Reading a minibinder's interface with a bacterial DUF6036 protein

The starting design is a 66-residue, four-helix minibinder that lays its first and fourth helices against the target, a bacterial DUF6036 domain-containing protein. All structures and binding outcomes here are computed, not measured.

Target: MSITPAAVEVIRALSAVLPRFGPWYLFGAQAVIAFGVPRLSADVDVTLRLAPESRHAFIDDMKAAAFELRAGDAELVRLTSVLPFVHSPTGMPVDVVLAGSGLEDEFLQRARPIRLEDVQVPTIDPEDLVIAKILAGRPKDLDDARGLWRIHGARLDAVRIRRVLQLLEDALAQNDLVPVFEEIQRHV

Starting design: MRKKLIKKAIKALVEQLRYKLSRDRDYLEDVYEEIDAQSEEDKAIIDELVKEFAGFSIDELEEALQ

Predicted structure:
């Protein structure tokens, strides 16, 4: 299963806007599909390092590219740093996550290009995507992490993944992320 | 600086990241309830600590949690 033509159209349109505003990467289910895990996705998720003073210009340029900000989520944007758009020609939801942590900065630095037809798309590294999916922790996220590990695990740095997951456990005062990764390693 | 408030700030930062990665609002609701239970003085300190730790690398966060 590959990324659909509608999702490629959306990602192409994003690629024409986002680089003017900062470093960015594709992540979420489209990245999972791009790395060879079969699944369906009806939306697109990206992370962007956006200067706060550029937010209005960013929203205007997105609108000019046919991405409409969803009005009902404006209050949540202020609290969460997620800008929810819809791409009008395809009807596809697009979340632009605004980077605001050192871990996200590391993901930005490690992002790698993938080719989607005529577009080179910066994309979260598969190793970081495993970390992100385990942290997210929903059943479908863990299925994605299992799929990513099955396909790519021989080339990923398990020591780094465990170290980052340990930090996240310590920050959350929980002990449930590293054991999930260890189970994934055992059953792939 | 109060060690407990540092831990709450770093936890809030990571829970916000969890929300960003999943869009599951349960992560945010739990953190907001915990922070809202604090005094207004402690909330202000947590807000400043979140801004500070948002700029920290993985190594710096590890050190801050010790």
């Amino acid at each position: 299963m590959s990324i659909t033509p509608a999702a490629v159209e959306v990602i192409r349109a994003l690629s024409a806007v986002l680089p003017r505003f900062g470093p960015w990467y594709l992540f979420g289910a489209q990245a999972v599909i791009a790395f060879g895990v079969p699944r369906l996705s009806a939306d697109v998720d990206v992370t962007l390092r956006l200067a706060p003073e550029s937010r209005h210009a960013f929203i205007d340029d997105m609108k000019a590219a046919a991405f409409e900000l969803r009005a009902g989520d404006a209050e949540l944007v202020r609290l969460t740093s997620v800008l929810p758009f819809v791409h009008s020609p395809t009807g596809m939801p697009v979340d632009v996550v605004l980077a605001g942590s050192g871990l996200e900065d590391e993901f930005l630095q490690r992002a790698r290009p993938i080719r989607l037809e005529d577009v080179q798309v910066p994309t979260i590294d598969p190793e970081d995507l495993v970390i992100a999916k385990i942290l997210a922790g929903r059943p479908k996220d863990l299925d994605d992490a299992r799929g990513l590990w099955r396909i790519h695990g021989a080339r990923l740095d398990a020591v780094r993944i465990r170290r980052v997951l340990q930090l996240l456990e310590d920050a959350l005062a929980q002990n449930d992320l590293v054991p999930v990764f260890e189970e994934i390693q055992r059953h792939v | 600086m109060r060690k407990k408030l540092i831990k709450k700030a770093i936890k809030a930062l990571v829970e916000q990241l969890r929300y960003k990665l999943s869009r599951d609002r349960d992560y945010l609701e739990d953190v907001y309830e915990e922070i809202d239970a604090q005094s207004e003085e402690d909330k202000a300190i947590i807000d400043e600590l979140v801004k500070e730790f948002a700029g920290f690398s993985i190594d710096e966060l590890e050190e801050a949690l010790q």

Helix 1 rests on target Leu103, Leu135 and Leu172, and the loop after it reaches target Asp45 and Asp95. Helix 2 meets target Leu79 and Thr80, while helix 4 follows the target helix bearing Arg163 and Leu167. Each mutant is made by swapping binder residues in the parent, the best design so far, and is compared with it.

What happens with Lys20Pro, Ser22Asp, Arg23Asn and Ile58Asp? Lys20 pairs with target Glu104 and Arg23 with target Asp45 and Asp95. Ser22 meets target Ala136 and Arg138, and Ile58 covers target Leu103 and Leu167.

Result: Binding is far less likely, by the model, and no reliable pose emerges. Proline in a helix, lost salt bridges and a charge facing leucines could all contribute.

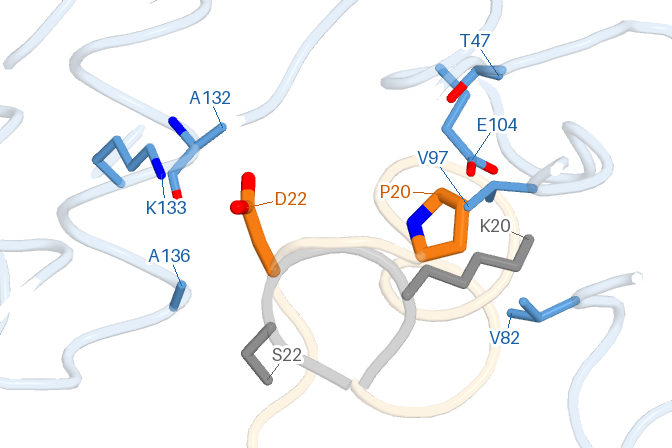
Lys20Pro and Ser22Asp, overlaid on the parent's pose, with old side chains gray, new ones orange, and target residues including Glu104 and Ala136 blue. Only one of the repeated predictions is pictured each time, with dashes for its possible hydrogen bonds; only those that persist from model to model count as bonds in the text.

Val14 touches target Leu168, Ala171 and Leu172, and Leu17 touches target Leu103, Glu104 and Leu135. How do Val14Leu and Leu17His fare?

Result: The modelled interaction gets much weaker. Leu14 adds target Leu103, His17 loses target Leu135, and the binder shifts. Extra bulk or a polar ring may fit this greasy patch poorly.

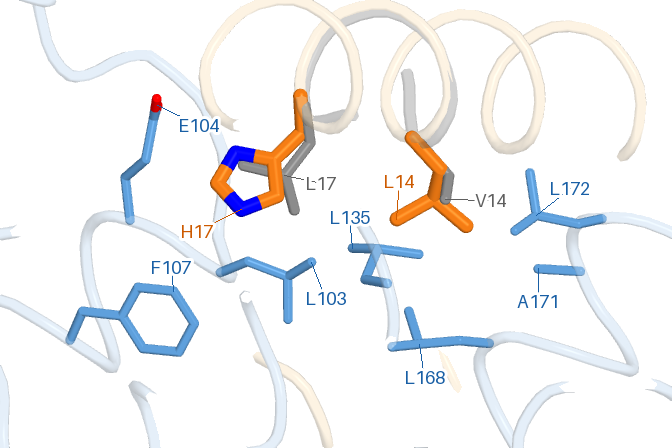
Val14Leu and Leu17His beside target Leu103, Leu135 and Leu168.

What about Leu13Gln, Leu17Ile, Arg25Ser and Leu61Met? Leu17 sits as above, Leu13 grazes target Gly100 and Ser101, Arg25 grazes target Leu76, and Leu61 rests on target Leu167.

Result: The predicted interaction weakens. Gln13 and Ile17 reach target Ser101, but Ile17 leaves target Glu104 and Leu135, Met61 hardly makes contact, and Ser25 has no partner. Looser packing is a possible cause.

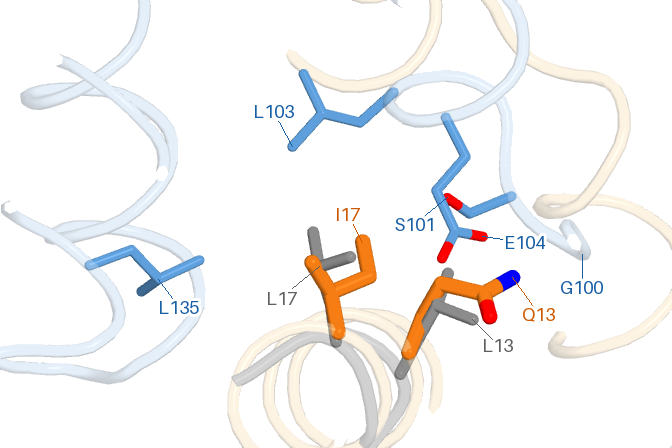
Leu17Ile and Leu13Gln near target Ser101, Leu103 and Glu104.

Arg23 bridges target Asp45 and Asp95, while Gln38 has no lasting target contact. What follows from Arg23Gly and Gln38Ala?

Result: The model finds this mutant less likely to bind. Neither new residue holds the target, so the missing salt bridges are the likeliest explanation.

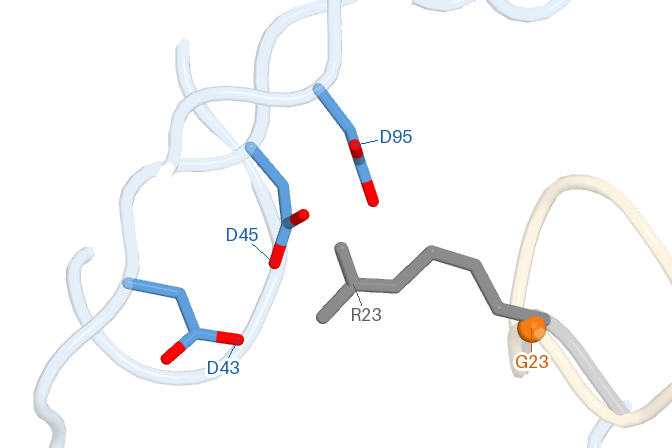
Arg23Gly opposite target Asp43, Asp45 and Asp95.

Asp59 and Glu62 both pair with target Arg163, and Glu62 also touches target Leu167. What do Asp59Ala and Glu62Asp do?

Result: The modelled interaction is about unchanged, and the parent stays. Both salt bridges vanish, and Asp62 keeps target Leu167 while nearing the like charge of target Asp170. These bridges seem to add little, perhaps because water competes for them.

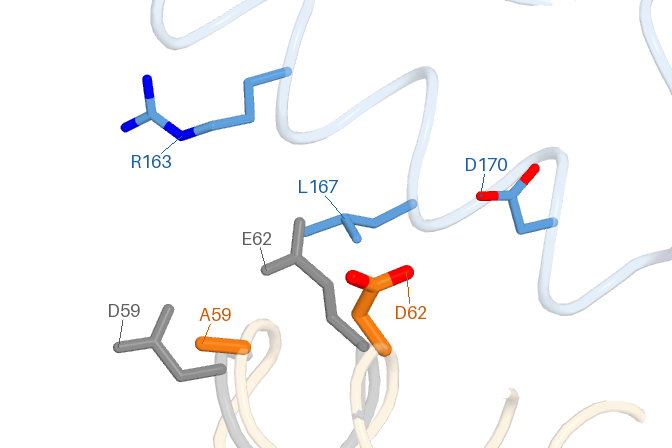
Glu62Asp and Asp59Ala by target Arg163, Leu167 and Asp170.

Leu13 skims target Gly100 and Ser101, and Tyr32 hydrogen-bonds to the backbone of target Leu79. How does Leu13His with Tyr32Trp compare?

Result: Predicted binding is much weaker. His13 settles on target Ser101, Trp32 loses the hydrogen bond, and Arg18 leaves target Leu172. The absent hydroxyl may matter, though neither swap is tested alone.

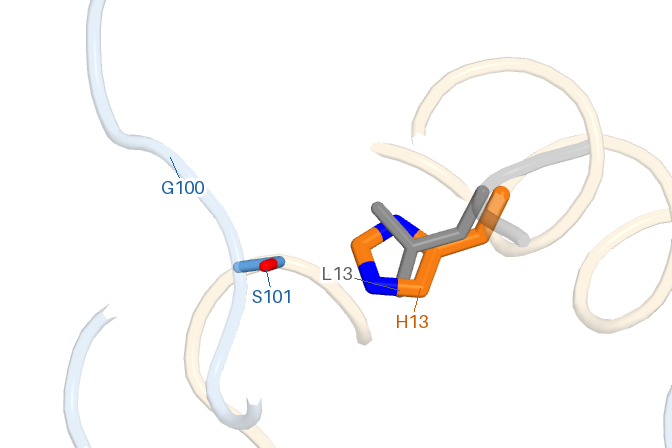
Leu13His next to target Gly100 and Ser101.

What if Arg23His and Glu62Leu replace the arginine at the target's aspartates and the glutamate at target Arg163?

Result: By the model, binding becomes far less likely. His23 hydrogen-bonds to target Asp95 and Leu62 touches target Leu167, but neither forms a salt bridge. Short, mostly neutral histidine is probably a poor substitute for arginine.

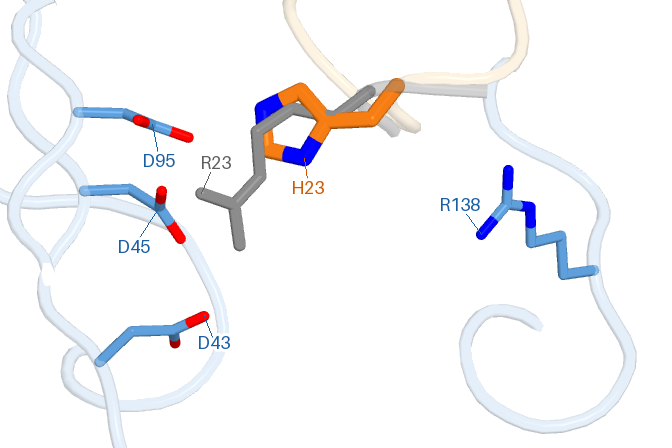
Arg23His among target Asp45, Asp95 and Arg138.

Leu61 and Glu62 both lean on target Leu167. Where do Leu61Ala and Glu62Asp lead?

Result: The modelled interaction gets weaker. Ala61 loses contact, Asp62 again nears target Asp170, and Val14, Ile58 and Leu65 shed some packing. Since Glu62Asp is tolerated alongside Asp59Ala, suspicion falls on Leu61Ala, which may leave its neighbours less supported.

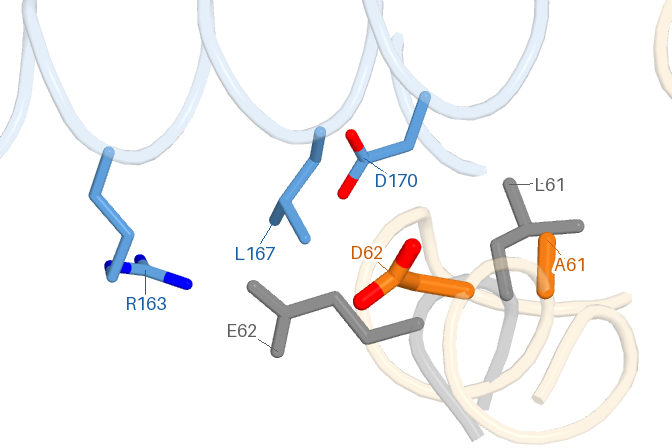
Glu62Asp and Leu61Ala facing target Arg163, Leu167 and Asp170.

Leu28 lies against target Thr80, and Leu61 against target Leu167. What is the effect of Leu28His and Leu61Lys?

Result: The computed interaction weakens sharply. Neither new side chain holds the target, and Glu62 parts from target Arg163. Polar replacements may prefer water to these surfaces.

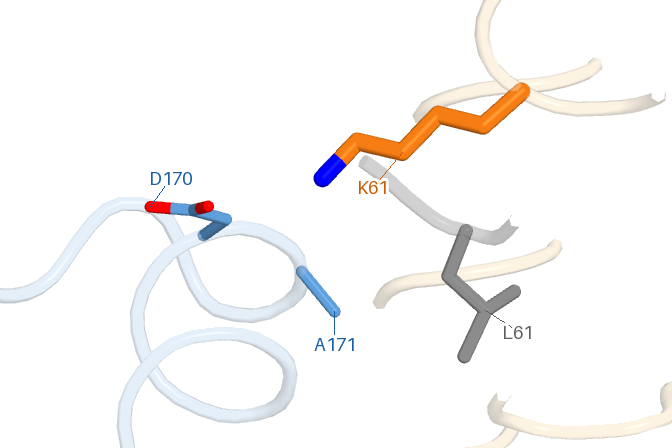
Leu61Lys near target Asp170 and Ala171, with the parent overlaid on the new pose.

Leu21 nestles among target Phe27, Ala132 and Leu135, while Leu65 meets target Asp170 and Ala171. How do Leu21Met and Leu65Asp perform?

Result: This mutant is far less likely to bind, the model says. Met21 loses target Leu135, and Asp65 disengages, plausibly repelled by target Asp170.

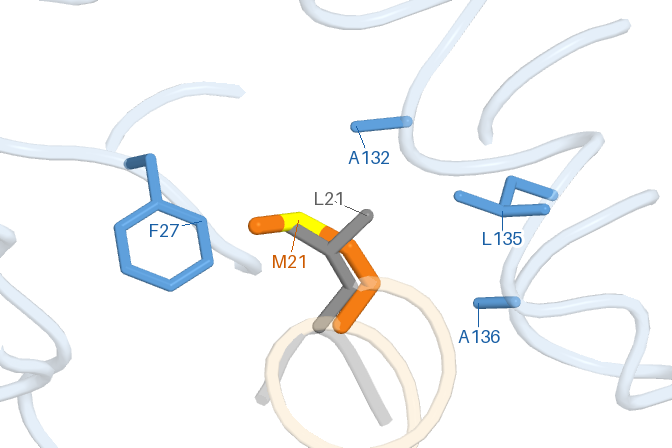
Leu21Met amid target Phe27, Ala132 and Leu135.

Tyr19 covers target Thr80 and Val82, and Arg23 holds the target's aspartates. What comes of Tyr19Met and Arg23Phe?

Result: Predicted binding is much less likely, and the binder cannot be placed with confidence. An oily ring facing carboxylates is a probable mismatch.

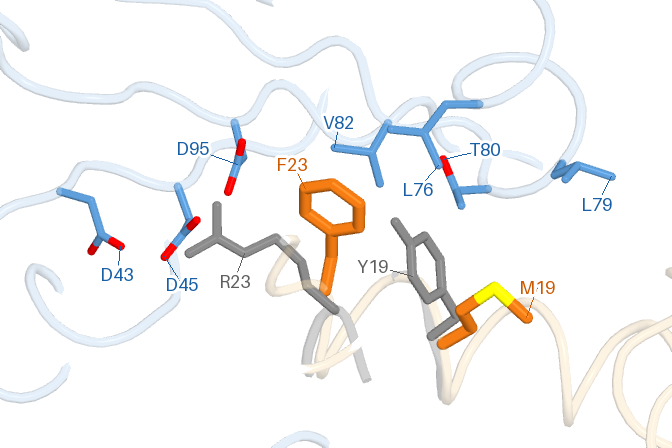
Arg23Phe and Tyr19Met with target Asp45, Thr80, Val82 and Asp95.

What do Lys20Pro, Asp24Glu, Tyr32Thr and Ala54Gly bring? Lys20 engages target Val97, Leu98 and Glu104, and Asp24 brushes target Arg138. Tyr32 and Ala54 hydrogen-bond to the target backbone at Leu79 and Gly102, respectively.

Result: The modelled interaction is far weaker. Pro20 touches target Val82 and Val97 but loses lysine's polar bonds, and Thr32 loses its hydrogen bond. Glu24 and Gly54 behave as before. Proline may also distort helix 1.

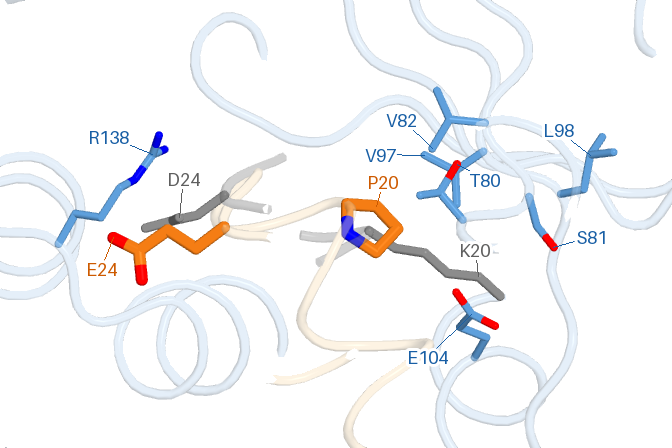
Lys20Pro and Asp24Glu around target Val97, Glu104 and Arg138.

How about Leu17Lys, Lys20Trp, Arg23Asn and Tyr32Met, at positions whose target partners include Leu103, Glu104, Asp95 and Leu79, respectively?

Result: The model makes binding far less likely and finds no dependable pose. Putting a charge among leucines while removing two from acidic partners could explain it.

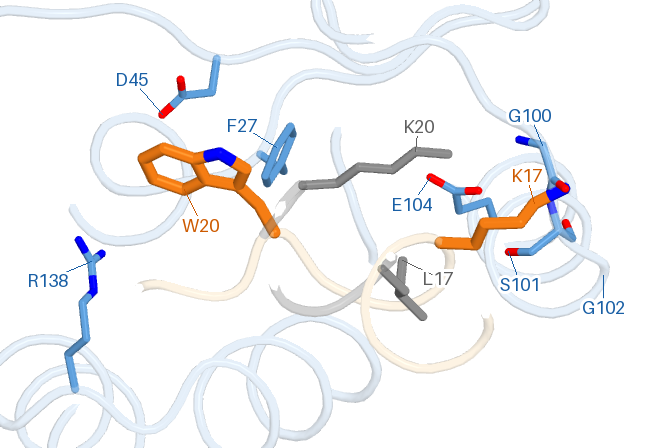
Lys20Trp and Leu17Lys, overlaid on the parent's pose, near target Ser101 and Glu104.

Lys20 touches target Val97, bonds to the backbone of target Leu98 and pairs with target Glu104, whereas Lys43 has no steady target partner. What happens with Lys20Arg and Lys43Gln?

Result: The modelled interaction gets stronger, and this mutant becomes the parent. Arg20 keeps target Val97 and the salt bridge, trading the backbone bond for contact with target Gly100. Gln43 stays clear of the target, so arginine's broad charged tip is the likelier cause.

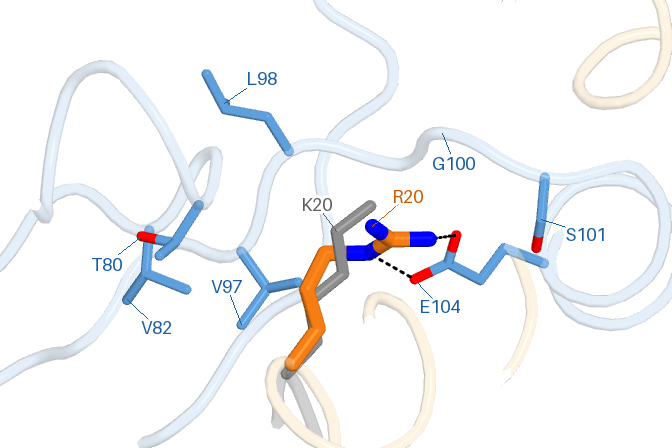
Lys20Arg beside target Val97, Gly100 and Glu104.

What of Glu15Asn, Leu17Val, Asp30Glu and Ile58Leu? Glu15 touches target Leu172, Leu17 and Ile58 share target Leu103, and Asp30 lies off the interface.

Result: Binding is more likely, by the model, and all four swaps pass into the new parent. Leu58 adds target Val164, Val17 retains only target Glu104, Asn15 loosens, and Glu30 remains unengaged. Phe56 takes over Ala54's backbone bond to target Gly102. Leucine may fit better at 58, but no swap is isolated.

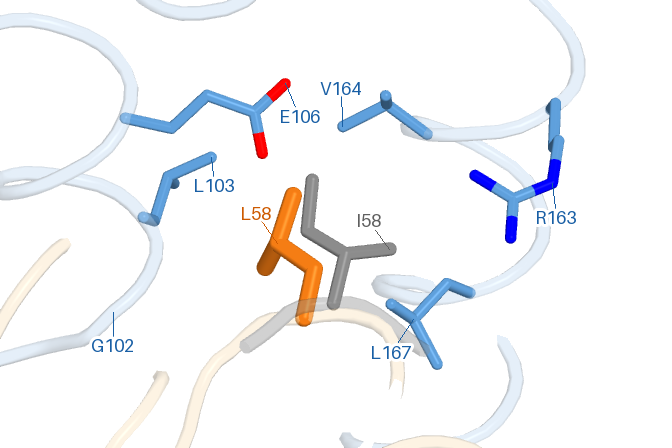
Ile58Leu against target Leu103, Val164 and Leu167.

Ile10 and Leu65 touch target Ala171, Ser22 meets target Ala136 and Arg138, and Arg25 has no firm partner. How do Ile10Met, Ser22Lys, Arg25Lys and Leu65Phe fare?

Result: The predicted interaction is much weaker. Lys22 and Phe65 preserve the old contacts and Lys25 stays free, but Met10 lets go. Leu58 loses target Leu103 and Val164, and Tyr27 its bond to target Ala136, suggesting that bulkier side chains unsettle the fit.

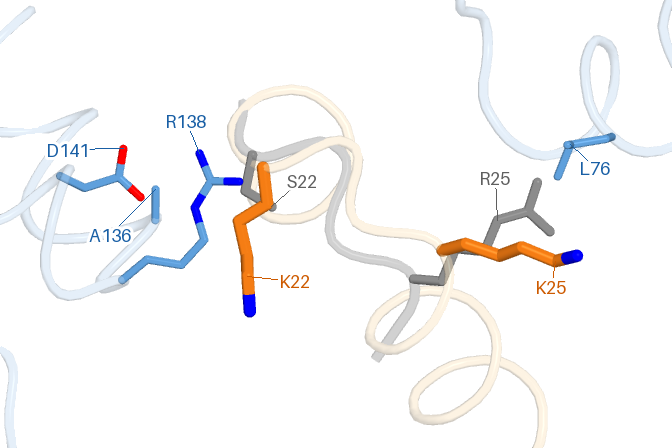
Ser22Lys and Arg25Lys near target Leu76, Ala136 and Arg138.

What changes with Arg20Gln, Gln43Lys, Ala54Ser and Leu58Ile? Arg20 pairs with target Glu104, Gln43 is unengaged, Ala54 skims target Gly100 to Gly102, and Leu58 covers target Leu103, Val164 and Leu167.

Result: The modelled interaction weakens greatly. Gln20 turns to target Thr80 and Val82 without a salt bridge, Ile58 loses target Val164, and Lys43 and Ser54 gain nothing. Since Lys43 and Ile58 merely restore starting residues, the lost charge at 20 is a leading suspect.

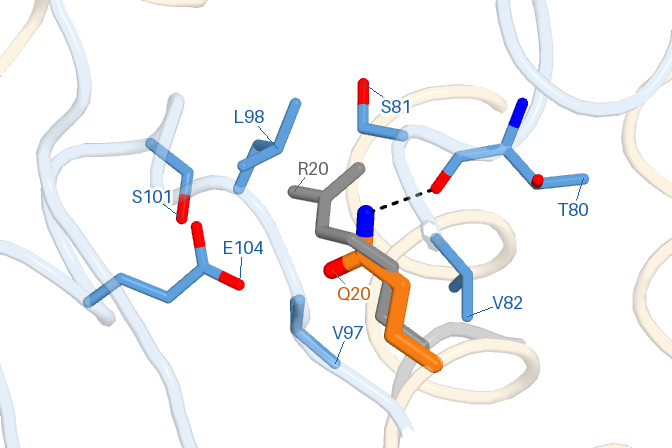
Arg20Gln among target Thr80, Val82, Val97 and Glu104.

The best design overall carries Glu15Asn, Leu17Val, Lys20Arg, Asp30Glu, Lys43Gln and Ile58Leu. Its interface is confidently predicted, and its modelled interaction is stronger than the starting design's.

Final design: MRKKLIKKAIKALVNQVRYRLSRDRDYLEEVYEEIDAQSEEDQAIIDELVKEFAGFSLDELEEALQ

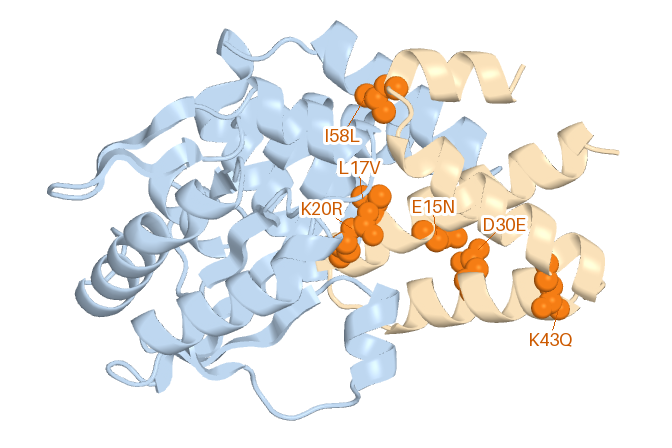
The final complex, with the target pale blue, the binder pale orange and side chains that differ from the start as orange spheres.

For this target, the predictions favor two positive charges on the binder: Arg20 for target Glu104, and Arg23 for target Asp45 and Asp95. They also favor moderately sized hydrophobic side chains, with valines at 14 and 17, Leu21 on target Ala132 and Leu135, Leu58 on target Leu103, Val164 and Leu167, and Ile10 and Leu65 on target Ala171. The salt bridges to target Arg163 look dispensable. Because swaps come in groups, each preference is an inference, but the predictions argue against proline in helix 1, neutral residues at 20 or 23, and polar or charged replacements at 17, 28, 58, 61 and 65.